The binder covers a surface formed mainly by two helical stretches of its target, the psi subunit of DNA polymerase III from an unclassified Psychrobacter. One stretch mixes aliphatic and amide side chains, and the other presents a tryptophan, a lysine and an arginine.

Target sequence: MAPFDLQGGRYGDWVILVDIKALNSDSQKLWQNITQALSITCETTSFPICDGMDTAELANASLAGYIFRIGRSEEIQVAALTAIPDGLQHPNLTTVPTLEEMLADSDAKRQLWEQISH

The starting design is a helical minibinder of 63 residues: MKKVIKYTKKKMKKYPNASEEDKETVIRLVEKMVEEAERKGEGEEAEIRLMKRADKIIDIFLN

Modelled complex:
């Protein structure tokens, strides 16, 4: 059993990802449309559950490894299109519109594209 | 790859209630996608794949 399930892929200088547990049917369809429009090959990751006091440290190390495996650069930019579990962080995480914001506002869709196309 | 642009414009006619701003966005994104494919040396063999991607761009912005 893993503490969280992420799905994502590389687009240019970005790793774009979602928390699978945060998706509903509408946001999952939008996510699928985005990955297909951008021709992103997605990878899903599962993180091991650790019983120790350092669970957050292990989770963030696992996150960093996952992002590096996909992005192949320590300078890769990282965009989460959903909320991600509390306590997870990455030094290159950049604030972008979420799928829920995009479902509510077409300007948010244009903003995402503008941010990831540069 | 003029067929991808022509296909996109034809399909967009099926969305008369979509805003002009969203329609302009779709065209710009499809043109950029085609330009990138041409820069990479892709030709007519990629047109079907690019039309499928254009379908998804249309779905994102016009549905």
């Amino acid at each position: 059993m893993a503490p969280f399930d992420l799905q994502g892929g590389r687009y240019g200088d970005w790793v774009i990802l979602v928390d699978i547990k945060a998706l509903n049917s509408d946001s999952q369809k939008l996510w699928q449309n985005i990955t297909q429009a951008l021709s992103i090959t997605c990878e899903t990751t599962s993180f091991p559950i650790c019983d120790g006091m350092d669970t957050a440290e292990l989770a963030n190390a696992s996150l960093a490894g996952y992002i590096f495996r996909i992005g192949r650069s320590e300078e890769i930019q990282v965009a989460a299109l959903t909320a991600i579990p509390d306590g997870l962080q990455h030094p290159n995480l950049t604030t972008v519109p979420t799928l829920e914001e995009m479902l509510a506002d077409s300007d948010a869709k244009r903003q995402l594209w503008e941010q990831i196309s540069h | 790859m003029k067929k991808v642009i022509k296909y996109t414009k034809k399909k967009m006619k099926k969305y008369p209630n979509a805003s002009e701003e969203d329609k302009e966005t779709v065209i710009r994104l499809v043109e950029k996608m085609v330009e990138e494919a041409e820069r990479k040396g892709e030709g007519e063999e990629a047109e079907i794949r690019l039309m499928k991607r254009a379908d998804k761009i249309i779905d994102i912005f016009l549905n």

On the binder's second helix, Glu21 and Asp22 form salt bridges with target Arg110, Thr25 rests against that arginine, and Leu29 meets target Trp113. On its third helix, Arg53 and Lys56 reach the region around target Gln36 and Ala37, while Ile60 and Phe61 lie against Trp113 and its neighbours.

Each mutant is made from, and compared with, the template, meaning the best design so far. All structures here are computed predictions, and the outcomes come from scoring their interfaces, not from measurement.

K56M/F61M is predicted to impair binding severely. In the template, binder Lys56 hydrogen-bonds to target Gln36, and Phe61 lies against target Lys109, Arg110 and Trp113. With flexible methionines replacing both the amine and the ring, the binder has no reliable placement, and either swap could be responsible.

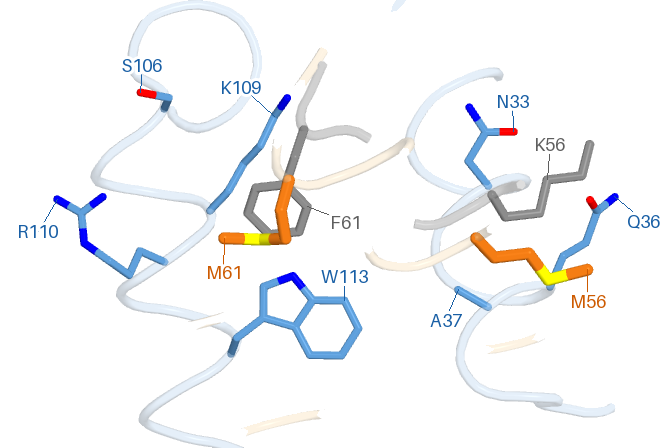
K56M/F61M near target Gln36, Arg110 and Trp113, with old side chains in gray, new ones in orange and target residues in blue. Throughout, dashed lines are the polar contacts of just the one model drawn; the description keeps to bonds found in a majority of the models.

I60W ranks far lower. Binder Ile60 fits among target Leu30, Asn33, Ile34 and Trp113, and its backbone hydrogen-bonds to Lys109. Tryptophan keeps that bond and adds packing against target Leu38 and Lys109, but leaves Leu30 and Asn33. The large ring probably cannot sit where the compact isoleucine does.

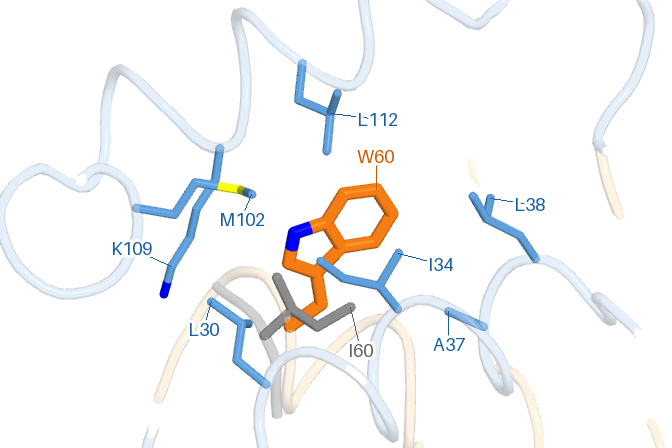
I60W among target Leu30, Ile34, Leu38 and Lys109.

With E21D/F61A, predicted affinity falls steeply. One swap shortens a binder acid that pairs with target Arg110, and the other removes the ring lying against that arginine and Trp113. No dependable bound structure emerges, so their effects cannot be separated.

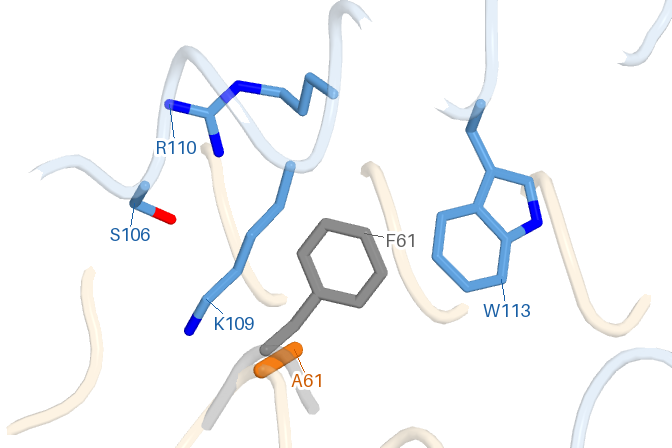
F61A laid onto the template's pose, beside target Lys109, Arg110 and Trp113.

E21D/L29A brings a large predicted loss. Binder Ala29 still touches target Trp113, but the shorter Asp21 holds no consistent contact, and the binder shifts. Its Asp22 gives up bonds to target Ser106 and Arg110 and lands beside the like-charged Glu114, while its Thr25 leaves Arg110 to hydrogen-bond with Trp113. Together, the swaps appear to undo the second helix's grip on the arginine.

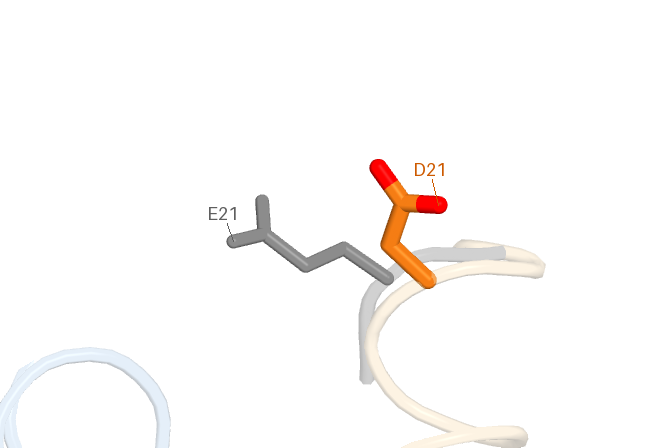
E21D, with the old binder laid onto the new pose and no target residue near enough to draw.

K56N is predicted to improve binding. On the binder's third helix, asparagine keeps lysine's hydrogen bond to target Gln36 and its packing against Gln36 and Ala37. It also touches and hydrogen-bonds to target Asn33. A short amide, able to both donate and accept hydrogen bonds, plausibly suits these neighbouring amides. This mutant becomes the template.

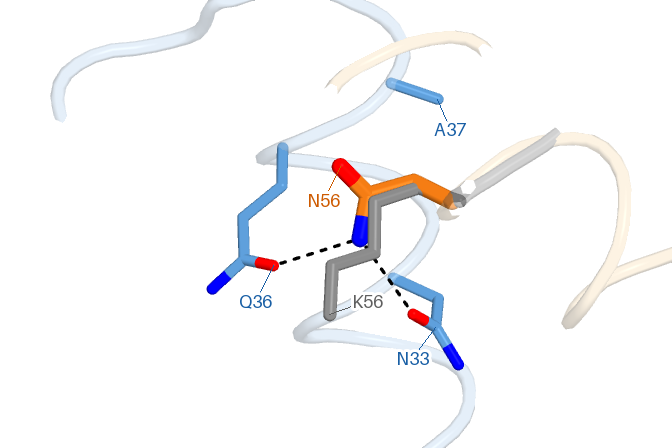
K56N beside target Asn33, Gln36 and Ala37.

R28A/F61Y is expected to be a much weaker binder. Arg28, on the binder's second helix, only grazes target Arg110, whereas Phe61 is closely engaged with Lys109, Arg110 and Trp113. Tyrosine's extra hydroxyl may be hard to accommodate there, but the modelled complex is too uncertain to assign blame.

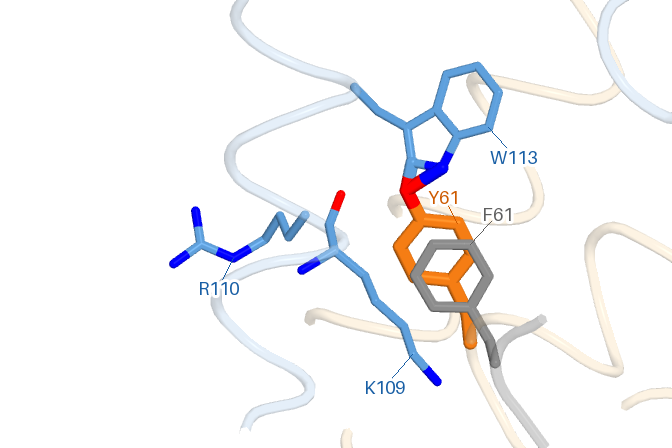
F61Y beside target Lys109, Arg110 and Trp113.

R28Y also ranks far below the template. The faint contact with target Arg110 disappears, and on the neighbouring helix binder Asn56 loses its hydrogen bond to target Asn33. The effect may be indirect, since position 28's own contacts hardly explain so large a drop.

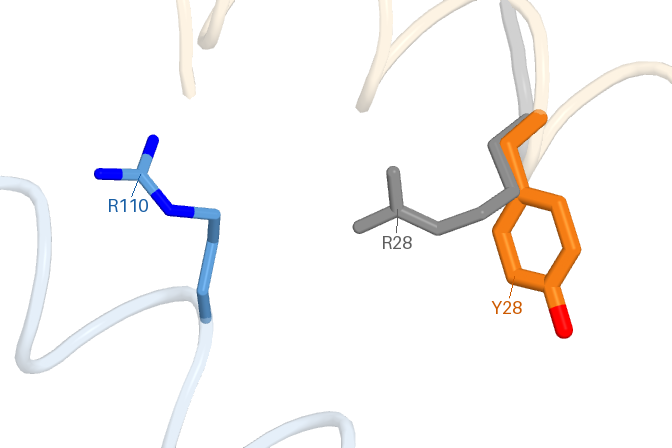
R28Y near target Arg110.

For T25V/F61L, the predicted loss is large. Both binder positions touch target Arg110 in the template. Valine replaces threonine's hydroxyl with a methyl, and leucine keeps position 61 hydrophobic but lacks a flat aromatic face. The prediction settles on no clear binding mode, leaving the cause open.

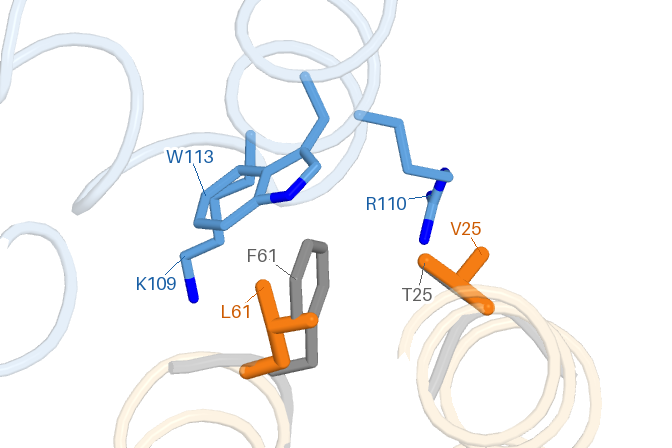
T25V/F61L laid onto the template's pose, with target Lys109, Arg110 and Trp113.

F61W sends predicted affinity sharply down. Changing this binder residue alone is enough to leave the complex without a trustworthy arrangement. Being aromatic is evidently insufficient, and the space beside target Lys109, Arg110 and Trp113 may fit a phenyl ring much better than a larger indole.

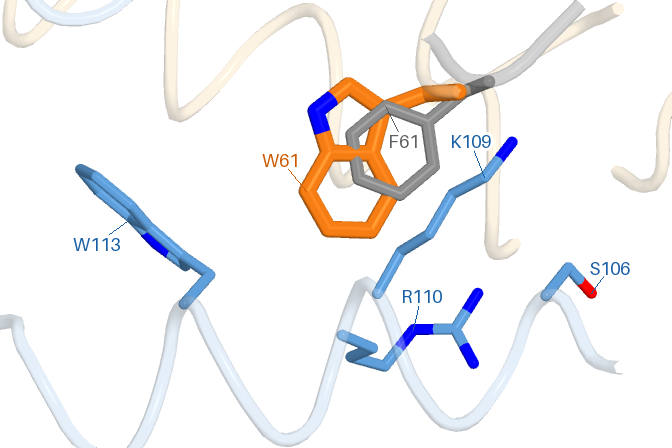
F61W with target Ser106, Lys109, Arg110 and Trp113.

N56G/I57L yields a predicted gain. Glycine surrenders the asparagine's hydrogen bonds, but binder Leu57 packs against target Ala37 and Trp113, where isoleucine only brushed Ala37. Elsewhere on the third helix, Lys52 gains a backbone hydrogen bond with target Gln36, Arg53 settles against Ala37, and Asp59 meets Asn33.

Removing one side chain and reshaping the next may let the helix lie closer to the target, although neither swap can be credited alone. Both are carried forward in the new template.

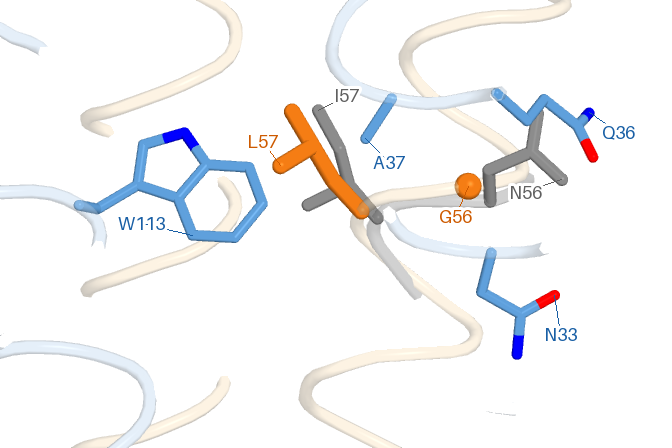
N56G/I57L facing target Asn33, Gln36, Ala37 and Trp113.

R53H is predicted to weaken binding greatly. Binder Arg53 hydrogen-bonds to the backbone of target Ala37 and lies along Ala37 and the loop residue Ser39. Histidine only skims this area, probably because it is too short to reach the backbone as arginine does.

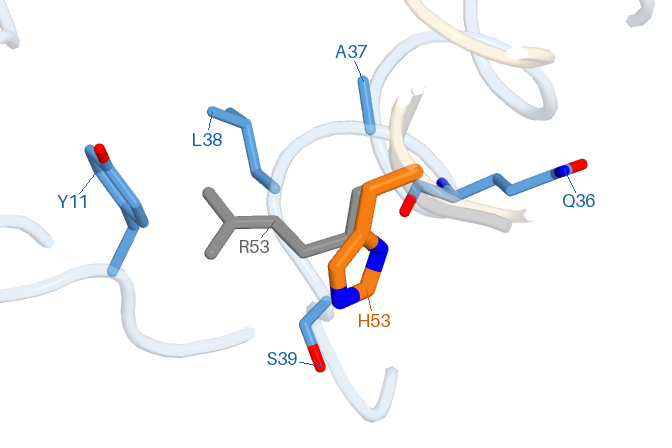
R53H near target Gln36, Ala37 and Ser39.

K52F ranks far lower, and its position on the target is uncertain. The template's hydrogen bond from binder Lys52 to target Gln36 uses the backbone, which phenylalanine could in principle supply too. The contacts therefore do not explain this result.

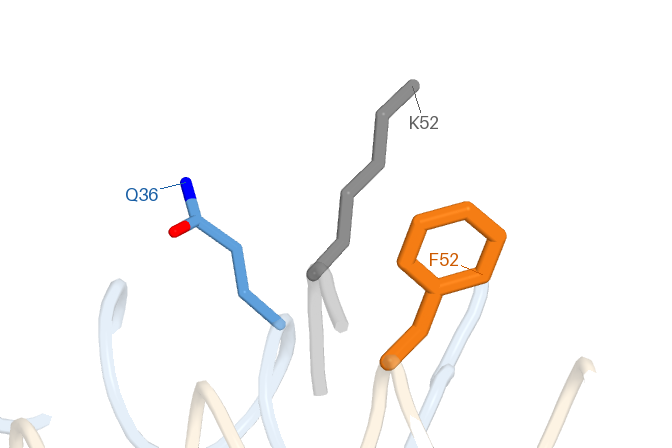
K52F beside target Gln36.

D59L leaves predicted affinity about the same. Aspartate and leucine both rest against target Asn33 from the binder's third helix, suggesting that this contact depends little on charge. The template keeps Asp59.

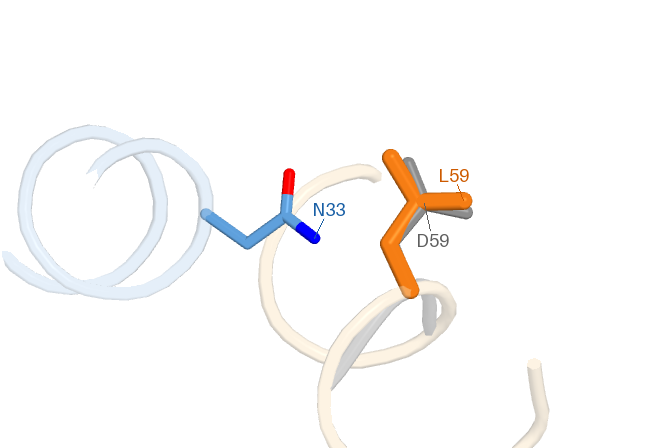
D59L beside target Asn33.

L57M is expected to bind far more weakly. Binder Leu57 spans target Ala37 and Trp113, whereas the methionine version cannot be placed with confidence. Both side chains are hydrophobic, so leucine's particular branched shape may be what matters.

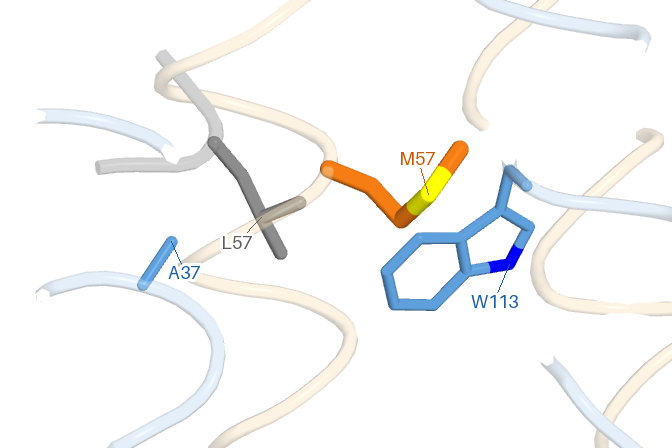
L57M with target Ala37 and Trp113.

D22A/G56H produces a steep predicted loss. Binder Ala22 can make neither the salt bridge to target Arg110 nor the hydrogen bond to Ser106. His56 does hydrogen-bond to target Asn33, but the contacts that binder Lys52, Arg53 and Asp59 gained with N56G/I57L vanish. The missing acid and the renewed bulk at position 56 could both contribute.

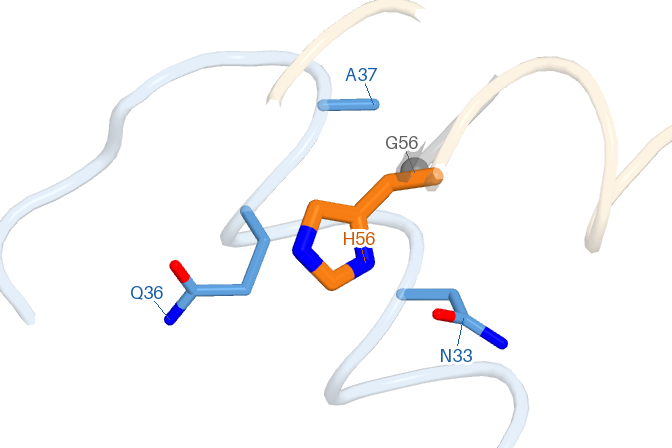
G56H beside target Asn33, Gln36 and Ala37.

Predicted affinity falls a long way with I60V/F61I. Valine shortens the binder side chain that reaches target Leu30 and Ile34, and isoleucine replaces the ring next to Trp113. Poorer filling of this hydrophobic surface is plausible, but there is no reliable complex in which to check.

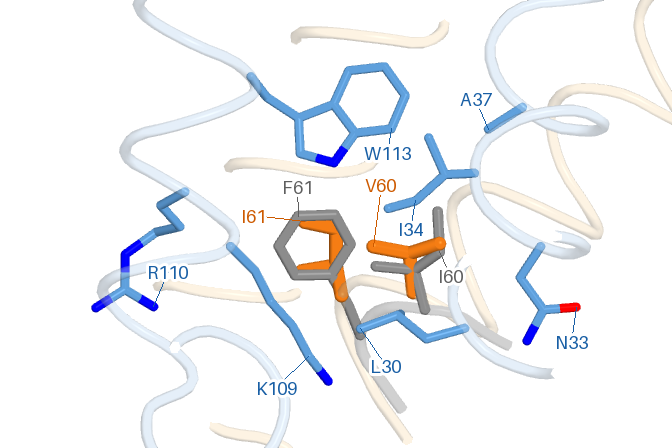
I60V/F61I among target Leu30, Ile34, Arg110 and Trp113.

K52I/I60L is predicted to impair binding. Binder Ile52 retains the backbone hydrogen bond with target Gln36 and adds packing there. Leu60 keeps most of isoleucine's partners but loses target Asn33, while binder Asp59 also leaves Asn33 and Phe61 parts from target Trp113. Moving the branch point at position 60 may unsettle its neighbours, though that swap is not tested alone.

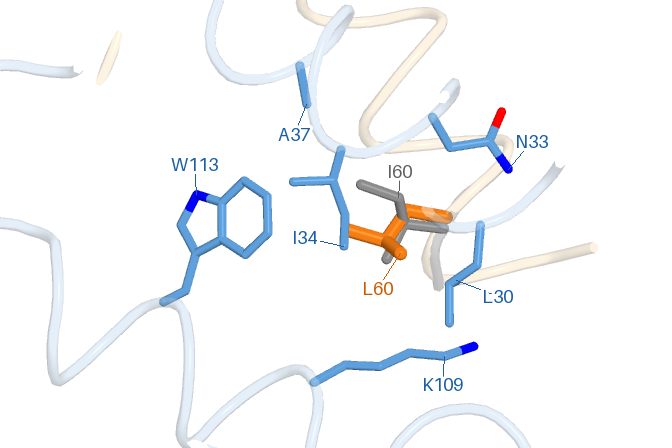
I60L among target Leu30, Asn33, Ile34 and Trp113.

T25D ranks lower than the template. The new binder Asp25 forms a salt bridge with target Arg110, but binder Glu21 loses both its own bridge and its packing there. The acids seem to compete for the arginine, so the added charge displaces an existing interaction.

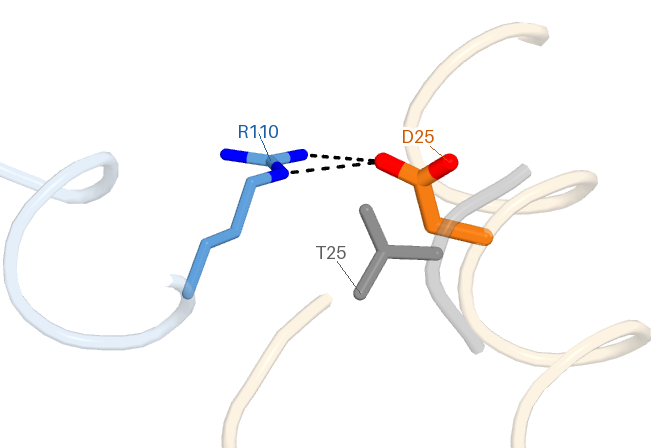
T25D beside target Arg110.

L57A/F61I comes with a large predicted loss. Both binder positions contact target Trp113 in the template, and the swaps cut one back to a methyl and take the ring from the other. No convincing bound arrangement results, perhaps because too little packing remains around the tryptophan.

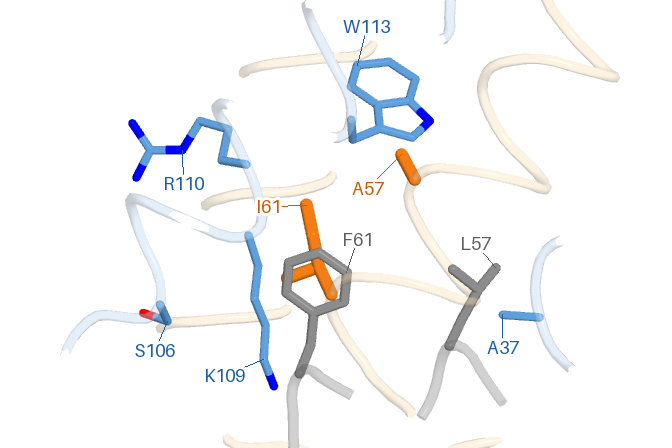
L57A/F61I near target Ala37, Lys109, Arg110 and Trp113.

The best design overall is the template produced by N56G/I57L. It differs from the start by K56G/I57L, has a confidently modelled interface, and is expected to be a much stronger binder than the starting design.

Final sequence: MKKVIKYTKKKMKKYPNASEEDKETVIRLVEKMVEEAERKGEGEEAEIRLMKRADGLIDIFLN

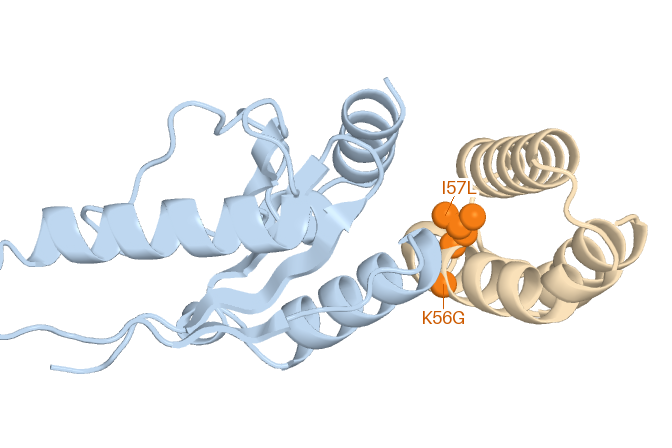
The whole final complex, with the target in pale blue, the binder in pale orange and the side chains changed from the start as orange spheres.

For this target, the predictions favor a closely fitted hydrophobic group on the binder's third helix: Leu57 against target Ala37 and Trp113, Ile60 reaching Leu30, Asn33 and Ile34, and Phe61 against Lys109, Arg110 and Trp113. Shape appears to count, since methionine at 57 or tryptophan at 60 or 61 each causes a large predicted loss by itself. Every mutant that replaces Phe61 ranks far lower, although most carry a second swap.

Around that group, the predictions favor glycine at binder position 56 when paired with Leu57, and a long hydrogen-bond donor, arginine, at 53. Position 59 accepts either aspartate or leucine. On the second helix, they favor the acids Glu21 and Asp22 facing target Arg110, with a neutral Thr25 alongside and Leu29 kept against Trp113. They argue against crowding that arginine with another acid at binder position 25, and against replacing binder Arg28 with tyrosine or Lys52 with phenylalanine, however little those side chains seem to touch the target.